# Designing a nanobody against holo-[acyl-carrier-protein] synthase

Target, holo-[acyl-carrier-protein] synthase from Bacilli: MIKGIGIDIIELSRVREIIARQSKFVERILTINEKSKFETLTEARKVEFLAGRFAAKEAFSKAMGTGIGKELSFLDIEIGTDGFGKPFIVKPGIQAHLSISHSREYAVAQVIIEE

Starting nanobody, numbered sequentially along the chain: QVQLVESGGGSVQAGGSLRLSCAASGNLSLFSVVGWFRQAPGKEREGVAALETDDGSTYYADSVKGRFTVSLDNAKNTVYLQMNSLKPEDTALYYCAAGFMSFKESPLDPSYFHYWGQGTQVTVSA

This is the structural model for those sequences.
């Protein structure tokens, strides 16, 4: 049974602007494990990765019903990839389904939480 | 985790000044942007001023430019709004807010602010 659903979309150009202007943005959004993966990517892939993770964490917070804030911060959410490269919510450890997609200009993420 | 608590509101006559303070329970440097919003009765919440924590860049609504100044004291973990030359149309509930994104074309968009205080009332009489 579906307990919550969240979706978020962000422009890649906005993420590119933020990375250029805000030196600490990455460490405010990505956990240590996620940052380790991020650092291995090309510049173009870094923008896609960060946009996807940002959208996914926003979507997760919407599915939780809290939004990002005092109850749930970006660093409380960690996203990993399985053996097939599929992203999934590592923490918090609840039954959540995640999909991330992007185009040349946008990243979108959807999260569904089941009981 | 982080709580934002505003103070310094009150009643003042037009032409007067007030200084609002926003004390944070957590470290404000964890946020990319901090700022002030206001909401008058029957109106939408609007951005007043914002400050980027990394480089100190500031942004103001056109209606307050030259009269209001936003500042950050990292040592006291406090954001200030100095309001001078107050007008009756400045009457509103003022909120402190913090977030992780700020954009040049929309630096005062409330959708980019994730943490909010409870507000402090400012009333400016004619």
């Amino acid at each position: 049974m579906i307990k919550g659903i969240g979706i978020d979309i962000i422009e890649l150009s906005r993420v590119r602007e933020i990375i250029a202007r805000q030196s600490k943005f990455v460490e405010r959004i990505l956990t240590i494990n996620e940052k380790s993966k991020f650092e291995t990517l090309t510049e173009a892939r870094k923008v896609e990765f960060l946009a996807g993770r940002f959208a996914a964490k926003e979507a997760f917070s919407k599915a939780m019903g809290t939004g990002i804030g005092k109850e749930l911060s970006f660093l409380d959410i960690e996203i990993g990839t399985d053996g097939f490269g599929k992203p999934f919510i590592v923490k918090p450890g609840i039954q959540a389904h995640l999909s991330i997609s992007h185009s040349r200009e946008y990243a979108v993420a959807q999260v569904i939480i089941e009981e | 985790q982080v709580q934002l608590v505003e103070s310094g509101g009150g009643s003042v006559q037009a032409g007067g000044s007030l200084r609002l303070s926003c004390a944070a329970s957590g470290n404000l440097s964890l946020f990319s942007v901090v700022g002030w919003f206001r909401q008058a009765p029957g109106k939408e919440r609007e951005g007043v001023a914002a400050l980027e924590t990394d480089d100190g860049s500031t942004y103001y609504a056109d209606s307050v430019k030259g009269r209001f100044t936003v500042s950050l004291d990292n040592a006291k973990n406090t954001v200030y709004l100095q309001m001078n030359s107050l007008k009756p149309e400045d009457t509103a509930l003022y909120y402190c807010a913090a977030g992780f994104m700020s954009f040049k074309e929309s630096p005062l968009d409330p959708s980019y602010f994730h943490y909010w205080g409870q507000g402090t009332q400012v009333t400016v009489s004619a």

All structures and effects on binding here are computed, not measured.

## 1. Tyr115 to Trp

Is binding preserved in the variant that changes the binder's Tyr115 to Trp?

Prediction: No, it is reduced. Tyr115, in the CDR3 loop, rests against the target's Gly69 and Lys70 and hydrogen-bonds to the Gly69 backbone. The variant has no reliable modelled pose, but Trp is bulkier and lacks the hydroxyl, so it may fit less well. The starting design remains the current lead.

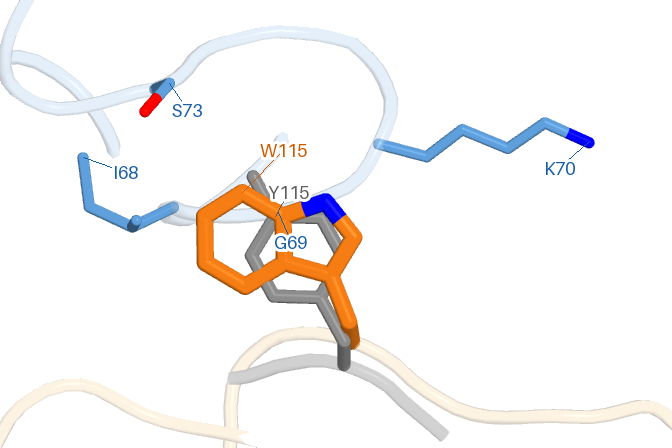
Tyr115 to Trp near target Gly69 and Lys70, with the old side chain gray, the new one orange and target residues blue. Each close-up shows one of several predicted models, with close polar atoms joined by dashes; some don't hold up in repeat predictions, and the text doesn't count them.

## 2. Thr53 to Gln

In which direction does Thr53 to Gln push binding?

Prediction: Sharply downward. Thr53 in CDR2 only grazes the target's Arg28, and the variant cannot be placed with confidence, so the contacts leave this large loss unexplained.

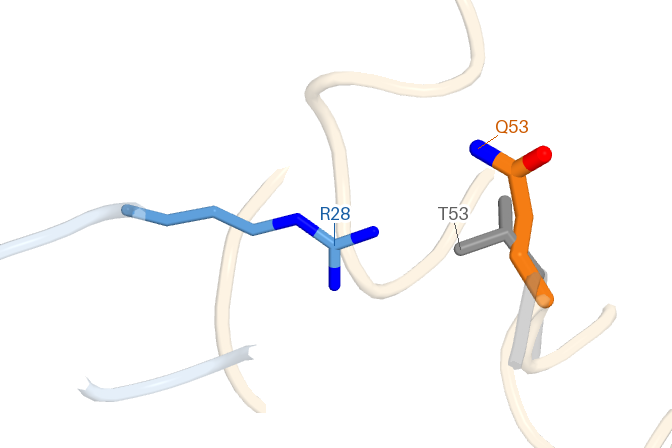
Thr53 to Gln beside target Arg28.

## 3. Ser32 to Glu and Tyr115 to Val

If we change Ser32 to Glu and Tyr115 to Val, does binding go down?

Prediction: Yes, it drops steeply. Ser32 in CDR1 hydrogen-bonds to the target's Gln22 and Arg28. Glu may be too long for that spot despite its complementary charge, while Val cannot reproduce Tyr115's side-chain hydrogen bonding. No dependable pose emerges, and either change could be responsible.

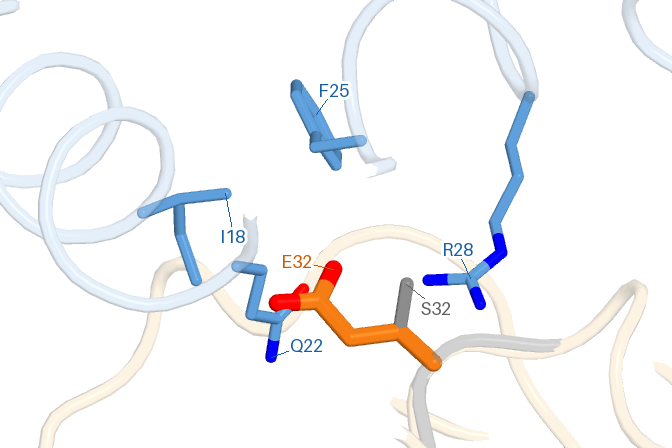
Ser32 to Glu, overlaid on the earlier pose near target Gln22 and Arg28.

## 4. Glu52 to Asp and Tyr115 to Asn

Suppose we change Glu52 to Asp and Tyr115 to Asn. What happens to binding?

Prediction: It probably weakens greatly. Glu52 in CDR2 forms a salt bridge with the target's Arg21. Asp keeps the charge but may not reach, and Asn offers no ring to lay against target Gly69 and Lys70. The pose is uncertain, and the two effects cannot be separated.

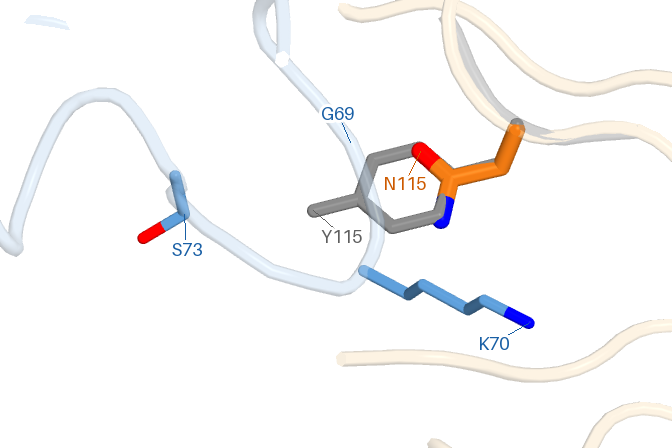
Tyr115 to Asn, overlaid on the earlier pose near target Gly69 and Lys70.

## 5. Asp54 to Ile and Ser106 to Arg

What do Asp54 to Ile and Ser106 to Arg do to binding?

Prediction: They impair it. Asp54 in CDR2 pairs with the target's Arg28 and hydrogen-bonds to its Ser23 backbone, and an Ile side chain can do neither. Ser106 in CDR3 brushes target Arg14, which might repel another Arg. Without a trustworthy pose, both explanations are tentative.

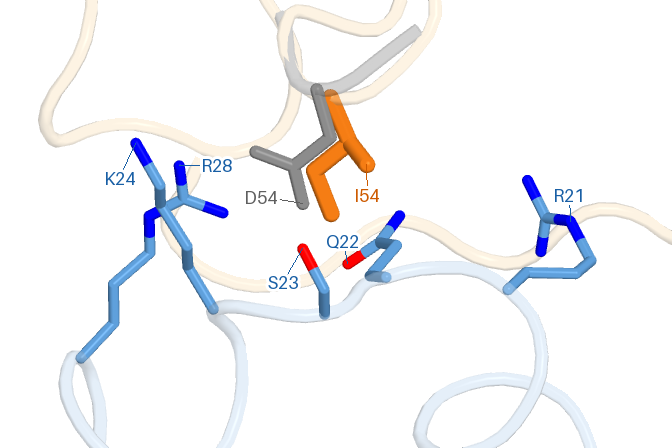
Asp54 to Ile, overlaid on the earlier pose near target Ser23 and Arg28.

## 6. Ser102 to Gln

Is the target bound less tightly after Ser102 to Gln?

Prediction: Yes, far less tightly. Ser102 in CDR3 hydrogen-bonds through its backbone to the target's Arg21. Gln could in principle keep that bond, yet the variant finds no convincing pose, perhaps because a larger side chain disturbs the loop's fit.

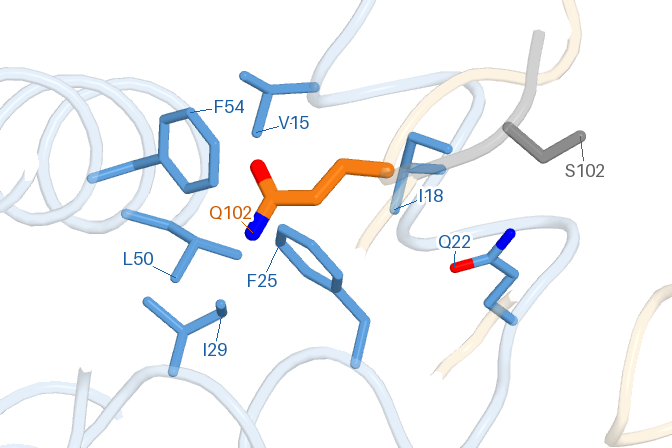
Ser102 to Gln, overlaid on the earlier pose near target Ile18, Gln22 and Phe25.

## 7. Leu30 to Tyr

Is binding preserved in the Leu30 to Tyr variant?

Prediction: Preserved and improved. Both residues at this CDR1 position make the same backbone hydrogen bond to the target's Arg28, so the contacts do not explain the gain. This variant becomes the current lead.

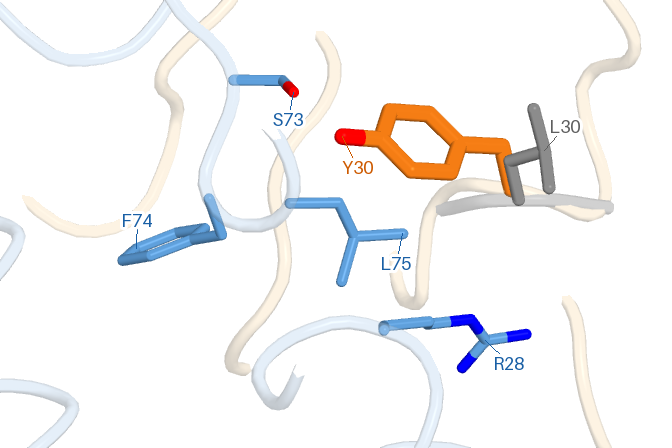
Leu30 to Tyr near target Arg28, Phe74 and Leu75.

## 8. His114 to Trp

In which direction does His114 to Trp push binding?

Prediction: Strongly downward. His114 in CDR3 hydrogen-bonds to the target's Glu58 while nestling against its Ile68 and Phe74. The variant's placement is unresolved, but a compact polar ring plausibly serves both roles better than bulky Trp.

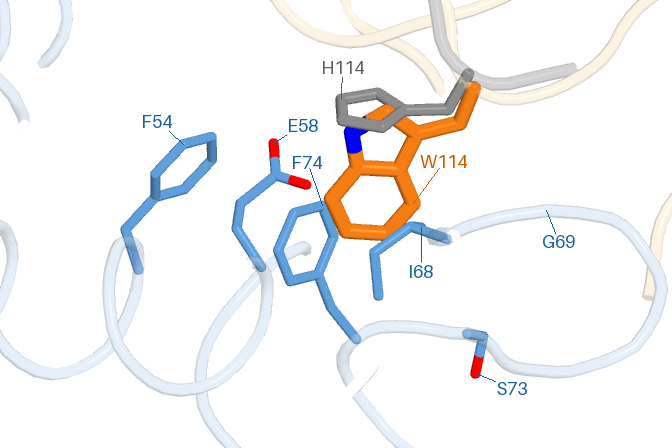
His114 to Trp, overlaid on the earlier pose near target Glu58, Ile68 and Phe74.

## 9. Tyr112 to Asp and His114 to Glu

If we change Tyr112 to Asp and His114 to Glu, does binding go down?

Prediction: Yes, by a wide margin. Tyr112 in CDR3 hydrogen-bonds to the target's Arg14, which the shorter Asp may miss. Glu114 would bring a negative charge up to target Glu58. Either could hurt, and there is no reliable pose to inspect.

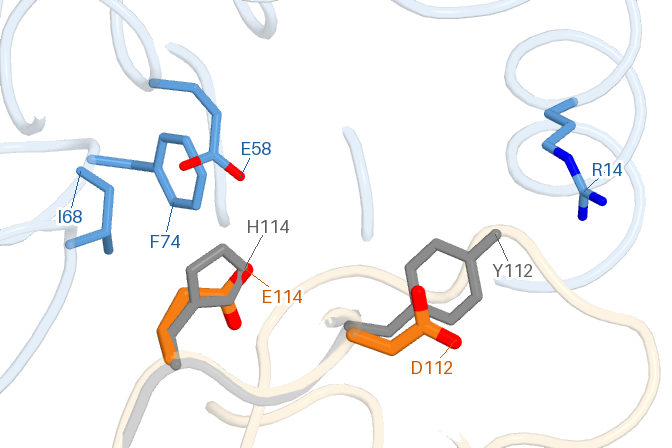
Tyr112 to Asp and His114 to Glu, overlaid on the earlier pose near target Arg14 and Glu58.

## 10. Tyr30 to Arg and Phe31 to Ile

Suppose we change Tyr30 to Arg and Phe31 to Ile. What happens to binding?

Prediction: It likely becomes much weaker. Both CDR1 residues hold the target's Arg28 through their backbones. The new pose is uncertain, but removing two rings may reshape the loop, and Arg30 adds positive charge near an already positive partner.

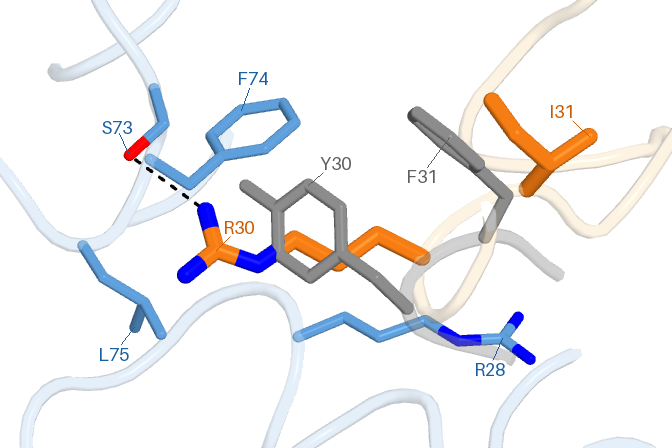
Tyr30 to Arg and Phe31 to Ile near target Arg28 and Leu75.

## 11. Phe103 to Gly and Tyr115 to Phe

What do Phe103 to Gly and Tyr115 to Phe do to binding?

Prediction: They impair it severely. Phe103 in CDR3 lies across the target's Arg14, Glu17 and Ile18, a helical surface that Gly cannot cover. Phe115 lacks the hydroxyl for bonding to target Gly69. No credible pose results, and the share of each loss is unknown.

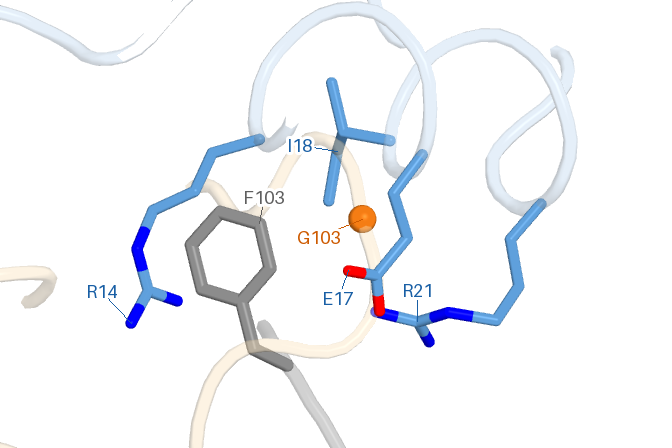
Phe103 to Gly, overlaid on the earlier pose near target Arg14, Glu17 and Ile18.

## 12. Phe100 to Ile

Is the target bound less tightly after Phe100 to Ile?

Prediction: Yes, less tightly. Phe100 in CDR3 presses against the target's Arg28, Ile29 and Phe74. Ile keeps these partners and adds Phe25. Elsewhere, binder Tyr30 gains packing with target Arg28, binder Ser102 bonds to target Gln22, and binder Tyr115 switches its hydrogen bond from target Gly69 to Ser73. Added contacts need not mean a better fit, and the flat ring may simply suit this surface better.

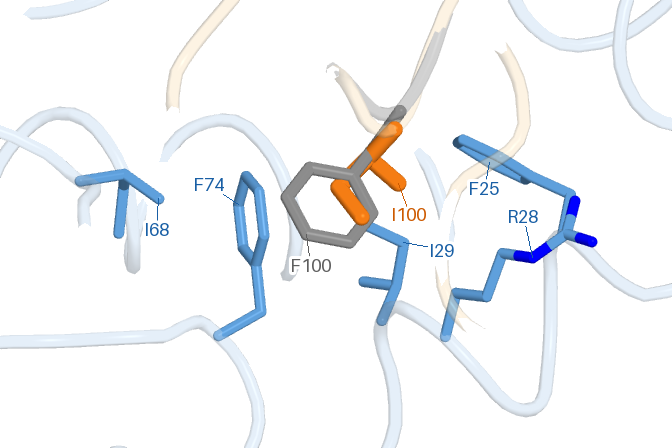
Phe100 to Ile among target Phe25, Arg28, Ile29 and Phe74.

## 13. Ser29 to Asp and Lys104 to Pro

Is binding preserved with Ser29 to Asp and Lys104 to Pro?

Prediction: Yes, and it improves. Asp29 in CDR1 keeps Ser's backbone hydrogen bond to the target's Arg28, leans on its Lys24 and forms salt bridges with both. In CDR3, Pro104 only skims target Glu17 and Arg21, as Lys does. The salt bridges are a plausible cause, though neither change is tested alone. Both enter the current lead.

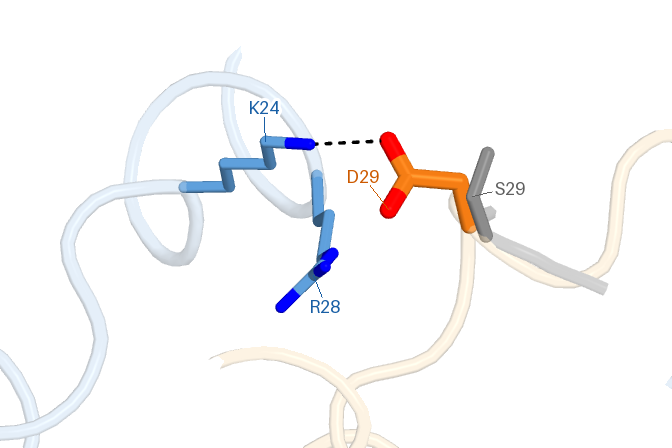
Ser29 to Asp beside target Lys24 and Arg28.

## 14. His114 to Trp, revisited

In which direction does His114 to Trp push binding now that Asp29 and Pro104 are present?

Prediction: Far downward again. His114 still engages the target's Glu58, Ile68 and Phe74, and Trp again leaves the pose unsettled. The gains elsewhere apparently cannot compensate.

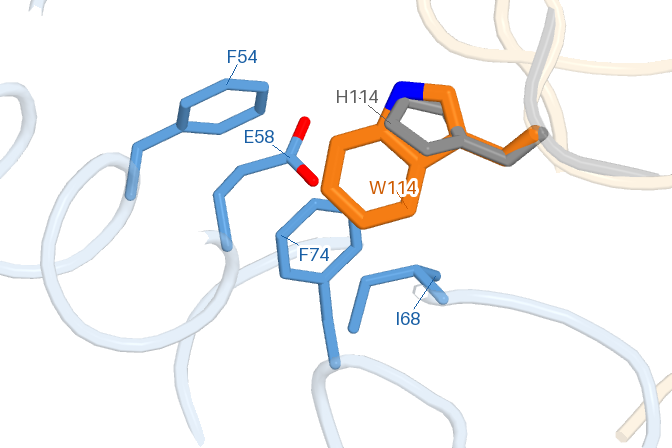
His114 to Trp, overlaid on the earlier pose near target Phe54, Glu58, Ile68 and Phe74.

## 15. Met101 to Ile and Ser102 to Pro

If we change Met101 to Ile and Ser102 to Pro, does binding go down?

Prediction: Yes, it drops heavily. Met101 in CDR3 reaches a hydrophobic cluster of target Ile10, Ile18, Phe25 and Phe54, whereas the shorter Ile misses Ile10. Pro102 touches target Gln22 but loses the backbone bond to Arg21. The binder's Phe103 also loses contact with target Glu17 and Ile18, suggesting that the pair shifts the loop.

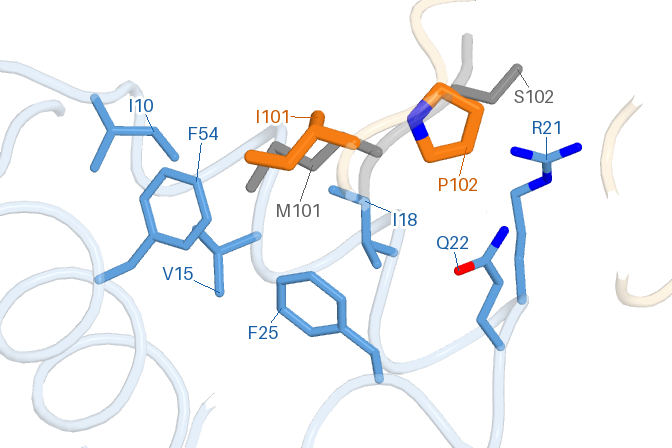
Met101 to Ile and Ser102 to Pro near target Ile10, Ile18, Arg21 and Gln22.

## 16. Ser106 to Glu and Pro107 to Ile

Suppose we change Ser106 to Glu and Pro107 to Ile. What happens to binding?

Prediction: It likely improves. Neither original CDR3 residue has a lasting target contact, nor does Ile107, but Glu106 forms a salt bridge with the target's Arg14. Binder Ser102 also gains a hydrogen bond to target Gln22, and binder Pro104 settles against target Arg21. Charge pairing and an adjusted loop may both contribute. The current lead takes both changes.

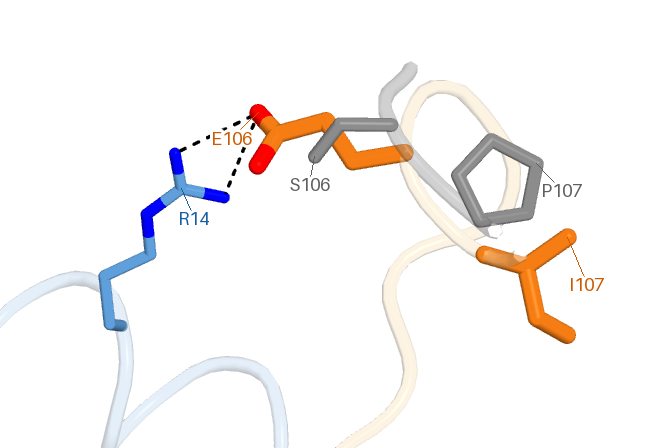
Ser106 to Glu and Pro107 to Ile near target Arg14.

## 17. Pro104 to Trp and His114 to Ile

Is the target bound less tightly after Pro104 to Trp and His114 to Ile?

Prediction: Yes, much less tightly. Trp may crowd the spot where Pro104 meets the target's Arg21, and Ile cannot replace His114's hydrogen bond to target Glu58. The pose is unreliable, and neither change can be singled out.

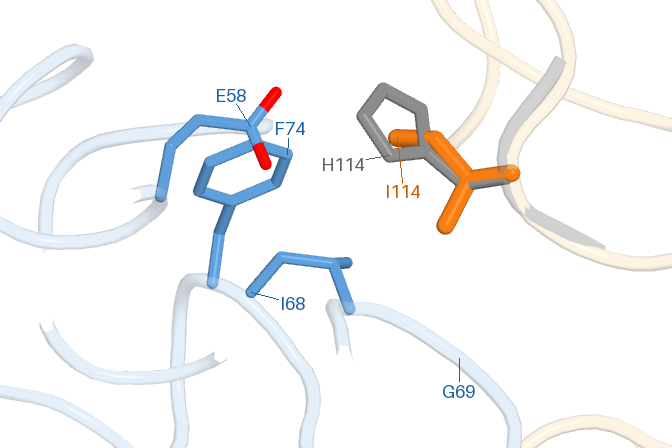
His114 to Ile, overlaid on the earlier pose near target Glu58, Ile68 and Phe74.

## What this target wants from a binder

The best design is variant 16, which combines Ser29 to Asp, Leu30 to Tyr, Lys104 to Pro, Ser106 to Glu and Pro107 to Ile. It is predicted to bind far better than the start, with a confidently modelled interface.

Final sequence: QVQLVESGGGSVQAGGSLRLSCAASGNLDYFSVVGWFRQAPGKEREGVAALETDDGSTYYADSVKGRFTVSLDNAKNTVYLQMNSLKPEDTALYYCAAGFMSFPEEILDPSYFHYWGQGTQVTVSA

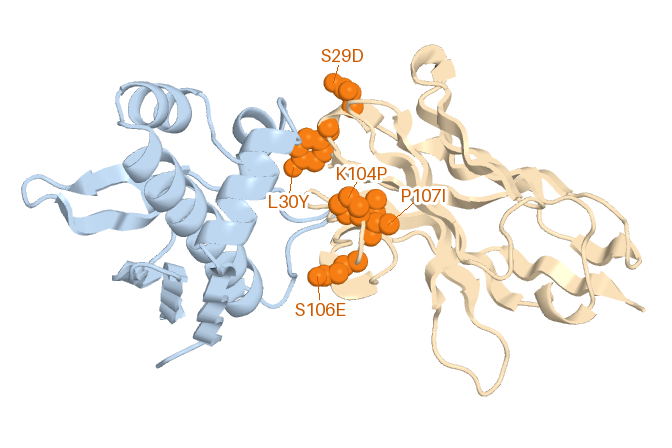
The final complex, with the target pale blue, the binder pale orange and the changed side chains as orange spheres.

The predictions favor acidic side chains facing the target's basic ones: binder Asp29 at Lys24 and Arg28, Glu52 at Arg21, Asp54 at Arg28, and Glu106 at Arg14. Target Arg28 is a hub, also held by the backbone of binder residues 29 to 31 and by the small, polar Ser32 and Thr53.

For packing, they favor aromatic rings at binder positions 30, 100 and 103, with a long, flexible Met101 reaching the hydrophobic cluster. The binder's His114 and Tyr115 each combine packing with a hydrogen bond, and every variant replacing either fares worse.

The predictions argue against enlarging Thr53 or Ser102 to Gln, placing Trp at 114 or 115, or trading Phe100 for Ile. Less certainly, since the evidence comes from paired changes, they also discourage shortening or removing the CDR2 acids and trimming Met101 or Phe103.